# A nanobody against the helical face of a Bacillaceae DUF2383 protein

The site on this target, a DUF2383 domain-containing protein from Bacillaceae, poses a problem of mixed chemistry. Its helices expose aromatic and aliphatic side chains close to acids and lysines, so a binder has to cover nonpolar surface without stranding the neighbouring charges. All structures and outcomes described here are predictions from a model, and none has been checked by experiment.

Target sequence: MKEDIQEMNDFLKGLYMGVHAYDYYIENCEDPTVKKTLQDIQKEHKLSTIQVAERIQNLGGKPAKDEGAFASIIGKFQQITAPTNTEEIIKEAMENEQKYAVHVAGENIKGDISEQQKQLIDSIFERNAKHVETLKHLLH

Starting nanobody: QVQLQESGGGLVQPGGSLRLSCAASGSIFSMRIVGWYRQPPGKQREWVATIIPKGGTGYADSVKGRFAISRDNAKNTVYLQMNDLKPEDTAVYYCNAMWFDDESWGQGTQVTVSS

Co-folded model of the target and the binder:
Amino acid sequence: MKEDIQEMNDFLKGLYMGVHAYDYYIENCEDPTVKKTLQDIQKEHKLSTIQVAERIQNLGGKPAKDEGAFASIIGKFQQITAPTNTEEIIKEAMENEQKYAVHVAGENIKGDISEQQKQLIDSIFERNAKHVETLKHLLH
Amino acid sequence: QVQLQESGGGLVQPGGSLRLSCAASGSIFSMRIVGWYRQPPGKQREWVATIIPKGGTGYADSVKGRFAISRDNAKNTVYLQMNDLKPEDTAVYYCNAMWFDDESWGQGTQVTVSS
């Protein structure tokens, strides 16, 4: 229970990073169809943060806040060559879906959380896998 | 939680080069902000260089153009290449890894630049 709260909060932090990454993609994307798709995906990431935050509250914990301090440090050191080409933005978004928030969640939840929390996390993994397929279809 | 181990320090003459390594245990090291800090003799610890997960970097003014930070995520390792070393670079060098409020430090590696 107490360990579940800490593990779920670490996962929630990873989900916040997923949301922030899409801010850059959306701002720099000039193709309106791709931009709309990126916005829809970001909305699903926001839904995932809400679902996990609510689960933490129901466990009696306090959800980590999206204070932005960690993301602000990331932005400070981001190279000025961030992609503005639509194809490169799509590829970067696919890489983020596959390598960051999901990987952190996988490492943090193994062995130490109850089955009910694992089920929520697995549903979010499936959502993210669908994002990759959606993005992949935009590349043709 | 990550455990950090620095290596590569030593004694070097002015103008020389060293490469420091910060090796981490854990497969999720690639998501962390990693920095090098140093503590010169009798002084407070000071920031040297930072690398973020996607490879963006930043440096303290005193080391720009001489030091280069890089990461190899397949090896869970971050490097600090130090060129054109000066006596004022003498310090214990520490690696730091940060994931939100989860911060880890290595034990440090000594760099001494002396004739």

Residues are numbered sequentially along each chain, without an antibody numbering scheme. Each mutant was made from, and compared with, the best design up to that point, called the reference. Replacements were always in the binder.

## The nonpolar patches and the CDR1 edge

The first mutant combined M to Y at position 31 in CDR1 with I to L at position 52 in CDR2, and was predicted to bind more weakly. Binder M31 had rested against target Y100 and V104, and binder I52 against target I74, F77 and Q78. The mutant could not be placed reliably, so neither the bulky ring nor the shifted branch point could be singled out.

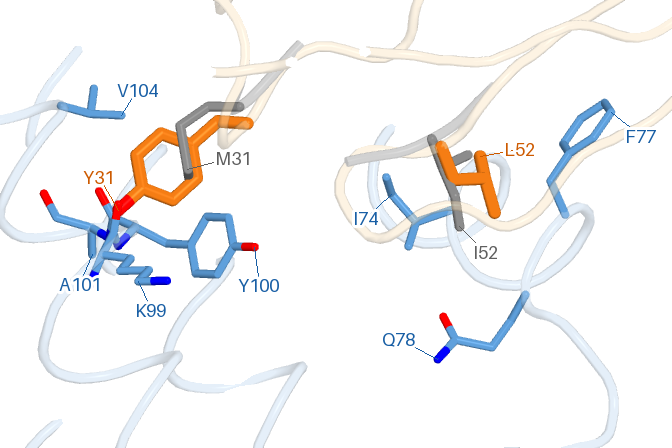
M to Y at position 31 and I to L at position 52, overlaid on the earlier pose near target Y100, V104, I74 and F77, with old side chains gray, new ones orange and target residues blue. In every panel, a dashed line is a polar contact in that particular model; a bond that most other predictions lack is treated as absent in the text.

Replacing I with F at position 33 in CDR1 was predicted to be deleterious. The isoleucine had sat against a hydrophobic cluster formed by target F70, I73 and I74. No dependable pose emerged with phenylalanine, which is just as nonpolar but may have been too large for the space.

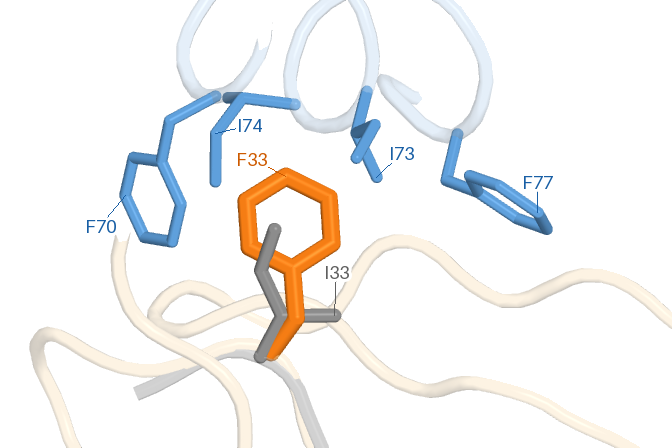
I to F at position 33, overlaid on the earlier pose beside target F70, I73, I74 and F77.

With G to Y at position 56 in CDR2, predicted binding was reduced. The glycine had only grazed target F77, and the mutant's placement was uncertain. Glycine allows backbone angles that other residues resist, so the cost may have lain in the loop's shape as much as in the added bulk.

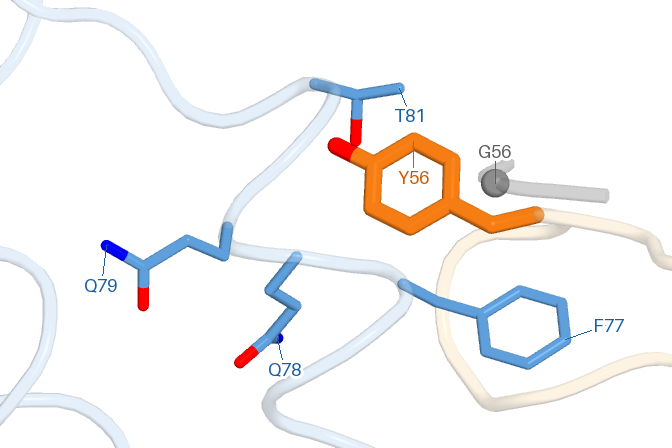
G to Y at position 56, with target F77, Q78, Q79 and T81.

M to L at position 31 was predicted to strengthen binding. Leucine kept the methionine's contacts with target Y100 and V104 and also reached target M17 and A101. Its compact, branched side chain probably filled this nonpolar hollow better than the slender, flexible methionine. The mutant became the reference.

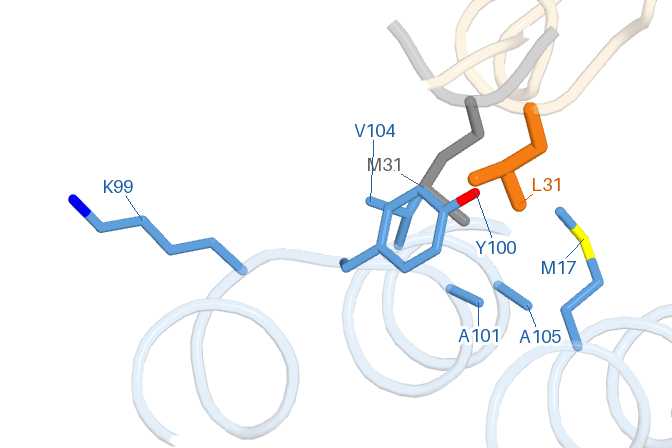
M to L at position 31, among target M17, Y100, A101 and V104.

The replacement of S by R at position 27 in CDR1 was predicted to be neutral. Arginine retained the serine's hydrogen bond to target N108, lay against that residue and added a salt bridge to target E7. An exposed ion pair may repay little more than the cost of shedding water and ordering a long side chain. The reference kept serine.

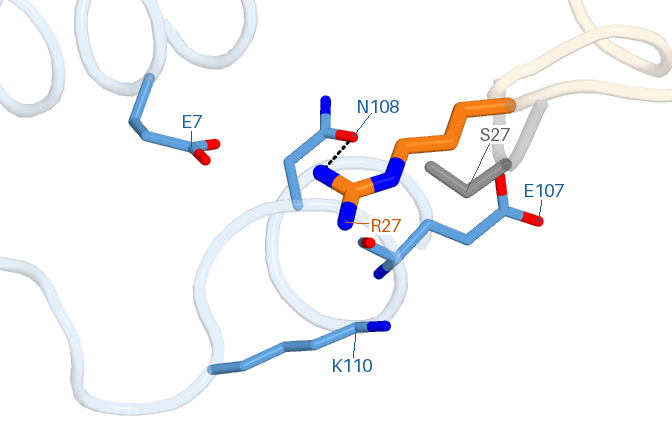
S to R at position 27, near target E7, E107 and N108.

I to F at position 28 in CDR1, together with T to Q at position 57 in CDR2, gave a predicted gain. Where isoleucine had met only target N108, the ring also covered target D10 and A105, and binder P53 newly contacted target M17. Threonine had brushed target F77, while glutamine made no lasting contact. The broader ring was the likelier cause, although neither replacement was tried alone. Both entered the reference.

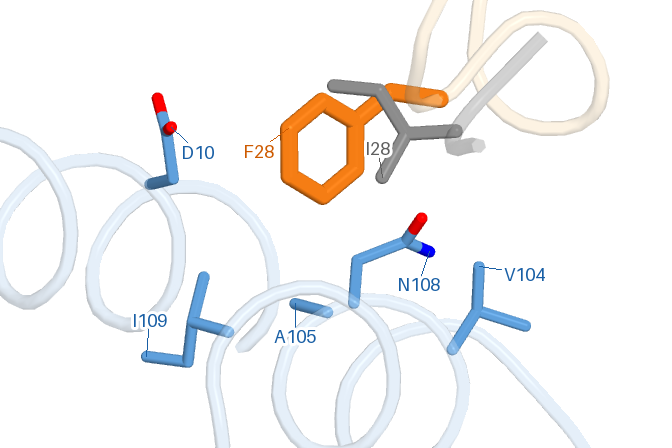
I to F at position 28, with target D10, V104, A105 and N108.

## CDR3 and the charged contacts

For D to W at position 101 in CDR3, the prediction was a large loss. The aspartate had formed a salt bridge with target K13, and the mutant found no convincing position on the target. Tryptophan removed the charge and added considerable bulk, either of which could have mattered.

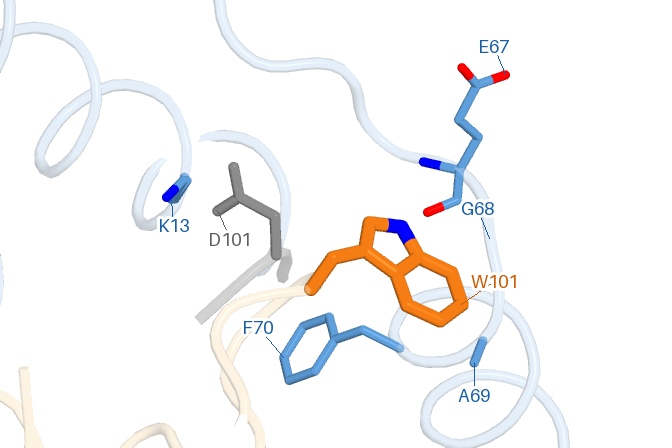
D to W at position 101, overlaid on the earlier pose near target K13, E67 and F70.

A mutant carrying L to V at position 31 and K to E at position 54 in CDR2 was predicted to bind much more weakly. The shorter valine lost the leucine's close fit and only skimmed target F70, Y100 and H103. Lysine had paired with target E92 and leaned on target Y100. Glutamate gave up that salt bridge, instead touching target Q78 and hydrogen bonding to target Y100.

Elsewhere, binder F28 picked up target V104 and E107, and binder W99 exchanged target D10 for M17. Poorer filling and charge reversal were both plausible causes, and their shares could not be separated.

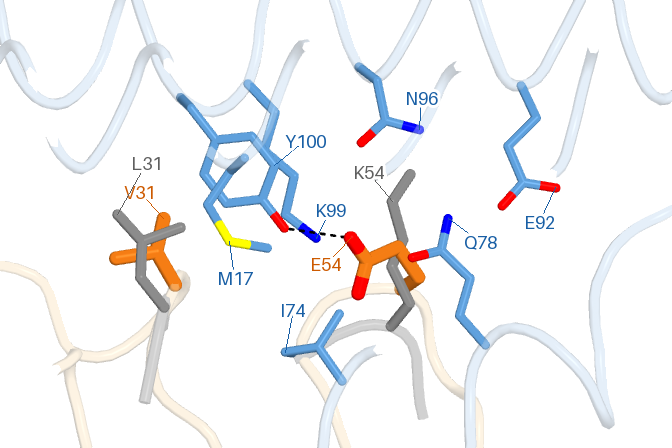
K to E at position 54 and L to V at position 31, with target M17, Q78, E92 and Y100.

F to L at position 28 with W to D at position 99 in CDR3 was predicted to be strongly deleterious. Binder F28 had covered target D10, A105 and N108, and binder W99 had lain across target D10, K13 and F70. There was no trustworthy pose to inspect. The pair removed aromatic surface and may have put an acid beside target D10, but neither replacement was isolated.

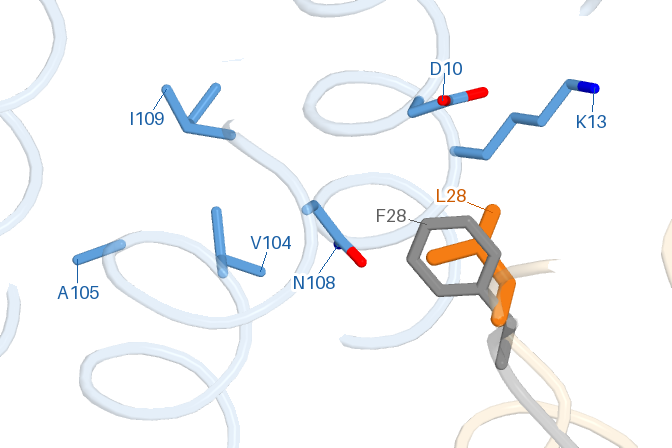
F to L at position 28, near target D10, A105, N108 and I109.

F to W at position 100 in CDR3 was predicted to weaken binding greatly. In the reference, this phenylalanine nestled among target K13, Y16, M17, D66 and F70. The mutant's binding mode was unresolved, but so enclosed a position may have had no room for the larger indole or no partner for its NH.

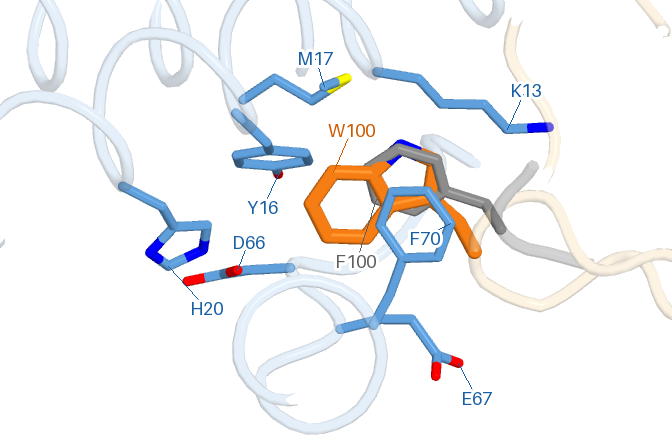
F to W at position 100, surrounded by target K13, Y16, M17, D66 and F70.

Predicted binding fell sharply with F to W at position 28 and K to Y at position 54. The first enlarged the ring that had met target D10, A105 and N108, and the second removed the charge that had paired with target E92. Without a credible pose, crowding and the missing salt bridge remained equally possible explanations.

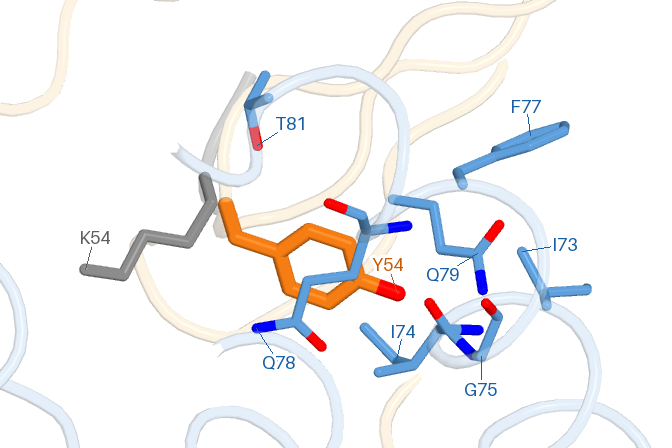
K to Y at position 54, overlaid on the earlier pose near target I74, F77, Q78 and T81.

## Around target F70 and F77

I to E at position 52 produced a large predicted loss. Isoleucine had covered target I74, F77 and Q78, a mostly nonpolar surface with no positive charge to satisfy a carboxylate. The mutant could not be positioned with confidence, and the cost of burying an unpaired acid was a reasonable explanation.

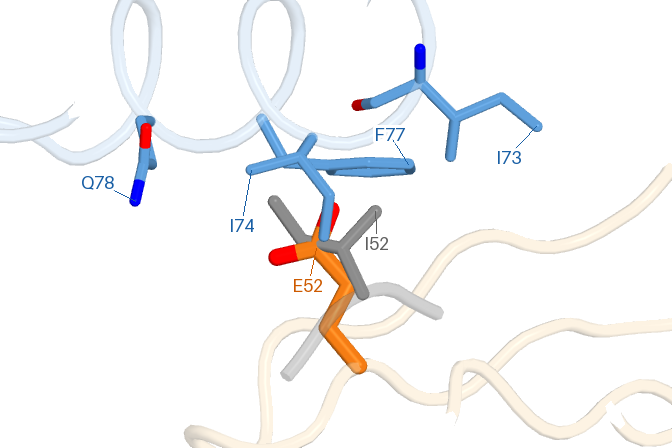
I to E at position 52, facing target I73, I74, F77 and Q78.

The mutant with F to H at position 100 was predicted to bind far more weakly. It yielded no reliable complex, but a smaller, polar ring would be expected to suit target Y16, M17 and F70 less well. Taken with the tryptophan result, this suggested that aromaticity was not enough, and that the size and nonpolar character of phenylalanine mattered.

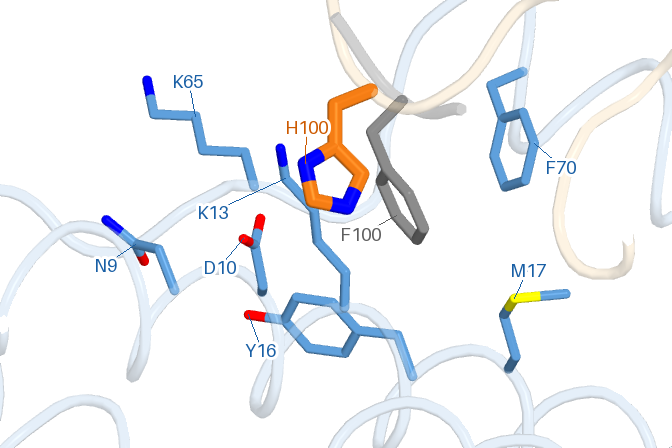
F to H at position 100, overlaid on the earlier pose beside target K13, Y16, M17 and F70.

I to S at position 52, paired with G to Q at position 55 in CDR2, was predicted to be highly deleterious. The glycine had made no persistent target contact, and the mutant's pose was uncertain. Small, polar serine probably left target I74 and F77 poorly covered, although losing the glycine could also have strained the loop.

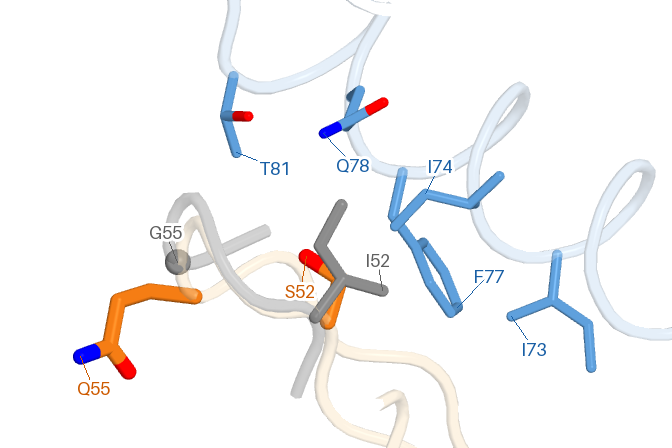
I to S at position 52 and G to Q at position 55, near target I74, F77, Q78 and T81.

G to N at position 58, at the end of CDR2, was predicted to weaken binding. Asparagine made real contact with target F77, which glycine had scarcely reached. However, binder T50 lost that same ring and binder I52 lost target Q78, so the new side chain appeared to make its contact at its neighbours' expense.

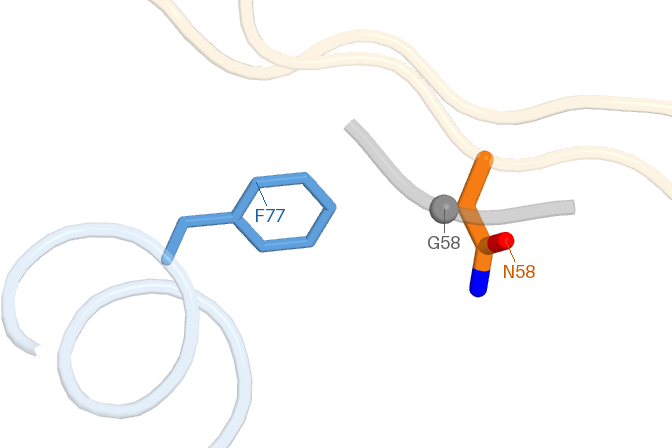
G to N at position 58, beside target F77.

## The rim and the contacts within it

Combining S to R at position 27 with I to V at position 33 improved predicted binding. In the reference, serine had been only marginally in contact with target N108. Arginine lay along that residue, hydrogen bonded to its backbone and formed salt bridges with target E7, D10 and D112. Valine, despite being smaller, kept the isoleucine's contacts with target F70, I73 and I74.

Arginine alone had been neutral in an earlier background, and valine was never tried alone. The gain could therefore have come from fuller engagement of the acidic patch, an easier fit at position 33, or both. The pair was carried into the reference.

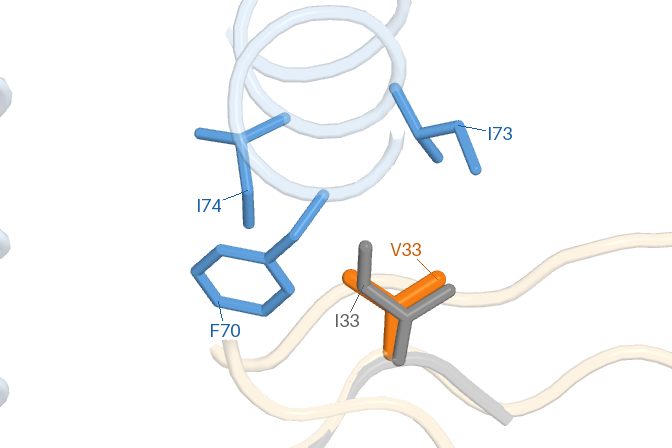
I to V at position 33, against target F70, I73 and I74.

Q to S at position 57 left predicted binding essentially unchanged. Both side chains made only glancing contact with target F77 and I80, as expected of a peripheral position. Binder K54 came near the like charge of target K99, without an evident net cost. Glutamine was retained.

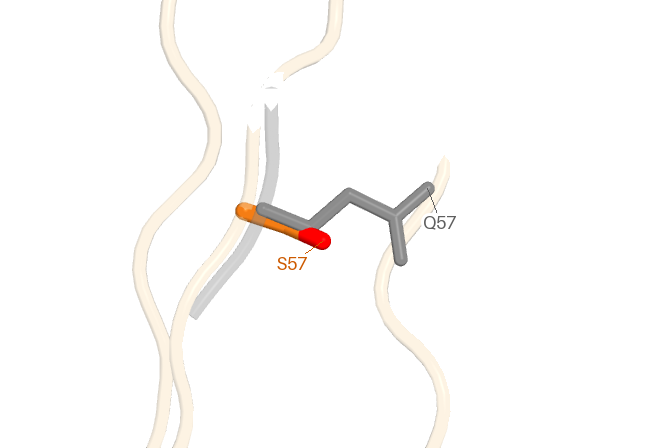
Q to S at position 57, with no target residue close enough to be drawn.

L to V at position 31 together with D to Y at position 101 led to a large predicted loss. The leucine had filled the space between target M17, Y100, A101 and V104, and the aspartate had paired with target K13. No dependable pose was obtained. Each replacement echoed an earlier losing mutant, so underfilling and loss of the salt bridge may both have contributed.

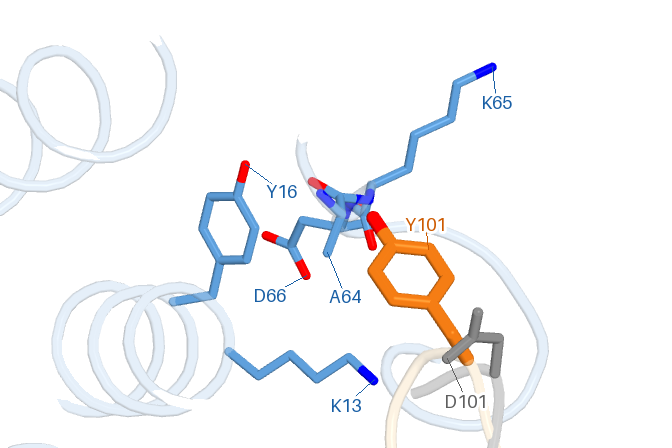
D to Y at position 101, overlaid on the earlier pose near target K13, Y16, K65 and D66.

## What the target wants from a binder

The best design overall carried S to R at position 27, I to F at 28, M to L at 31, I to V at 33 and T to Q at 57. It was predicted to bind much more tightly than the starting nanobody, although confidence in its modelled interface was only moderate.

Final nanobody: QVQLQESGGGLVQPGGSLRLSCAASGRFFSLRVVGWYRQPPGKQREWVATIIPKGGQGYADSVKGRFAISRDNAKNTVYLQMNDLKPEDTAVYYCNAMWFDDESWGQGTQVTVSS

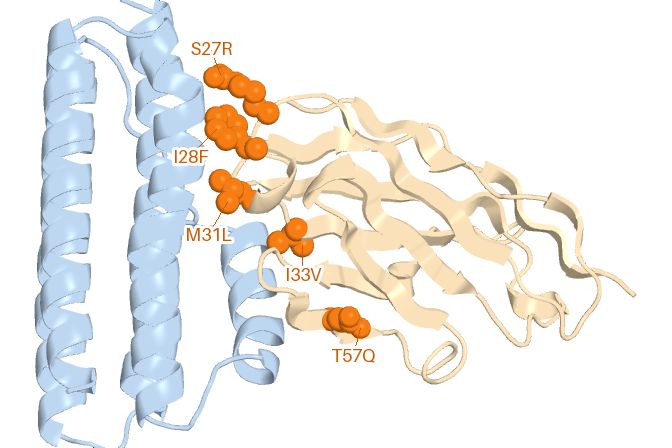
The final complex, with the target pale blue, the binder pale orange and side chains that differ from the start as orange spheres.

The predictions favored a nonpolar centre with closely matched side chains. In CDR1, that meant leucine at position 31 for the hollow by target M17 and Y100, a small branched residue at 33 for target F70, I73 and I74, and phenylalanine at 28 over target A105 and N108. In CDR2, binder I52 covered target I74 and F77, supported by binder T50 and P53. In CDR3, binder M98, W99 and F100 gathered around target F70, with phenylalanine preferred to both alternatives at position 100.

Around that centre, the predictions favored complementary charges: binder D101 for target K13, binder K54 for target E92 and, in combination with valine at 33, binder R27 for target E7, D10 and D112. The evidence for K54, as for F28 and W99, came only from paired replacements. Position 57 accepted either glutamine or serine.

The predictions disfavored phenylalanine at position 33, charged or polar residues at 52, aromatic rings in place of the salt-bridging residues, and the side chains tried in place of glycine at 56 and 58. Valine at 31 appeared only in losing pairs. Added contacts were best sought where they left the existing fit intact.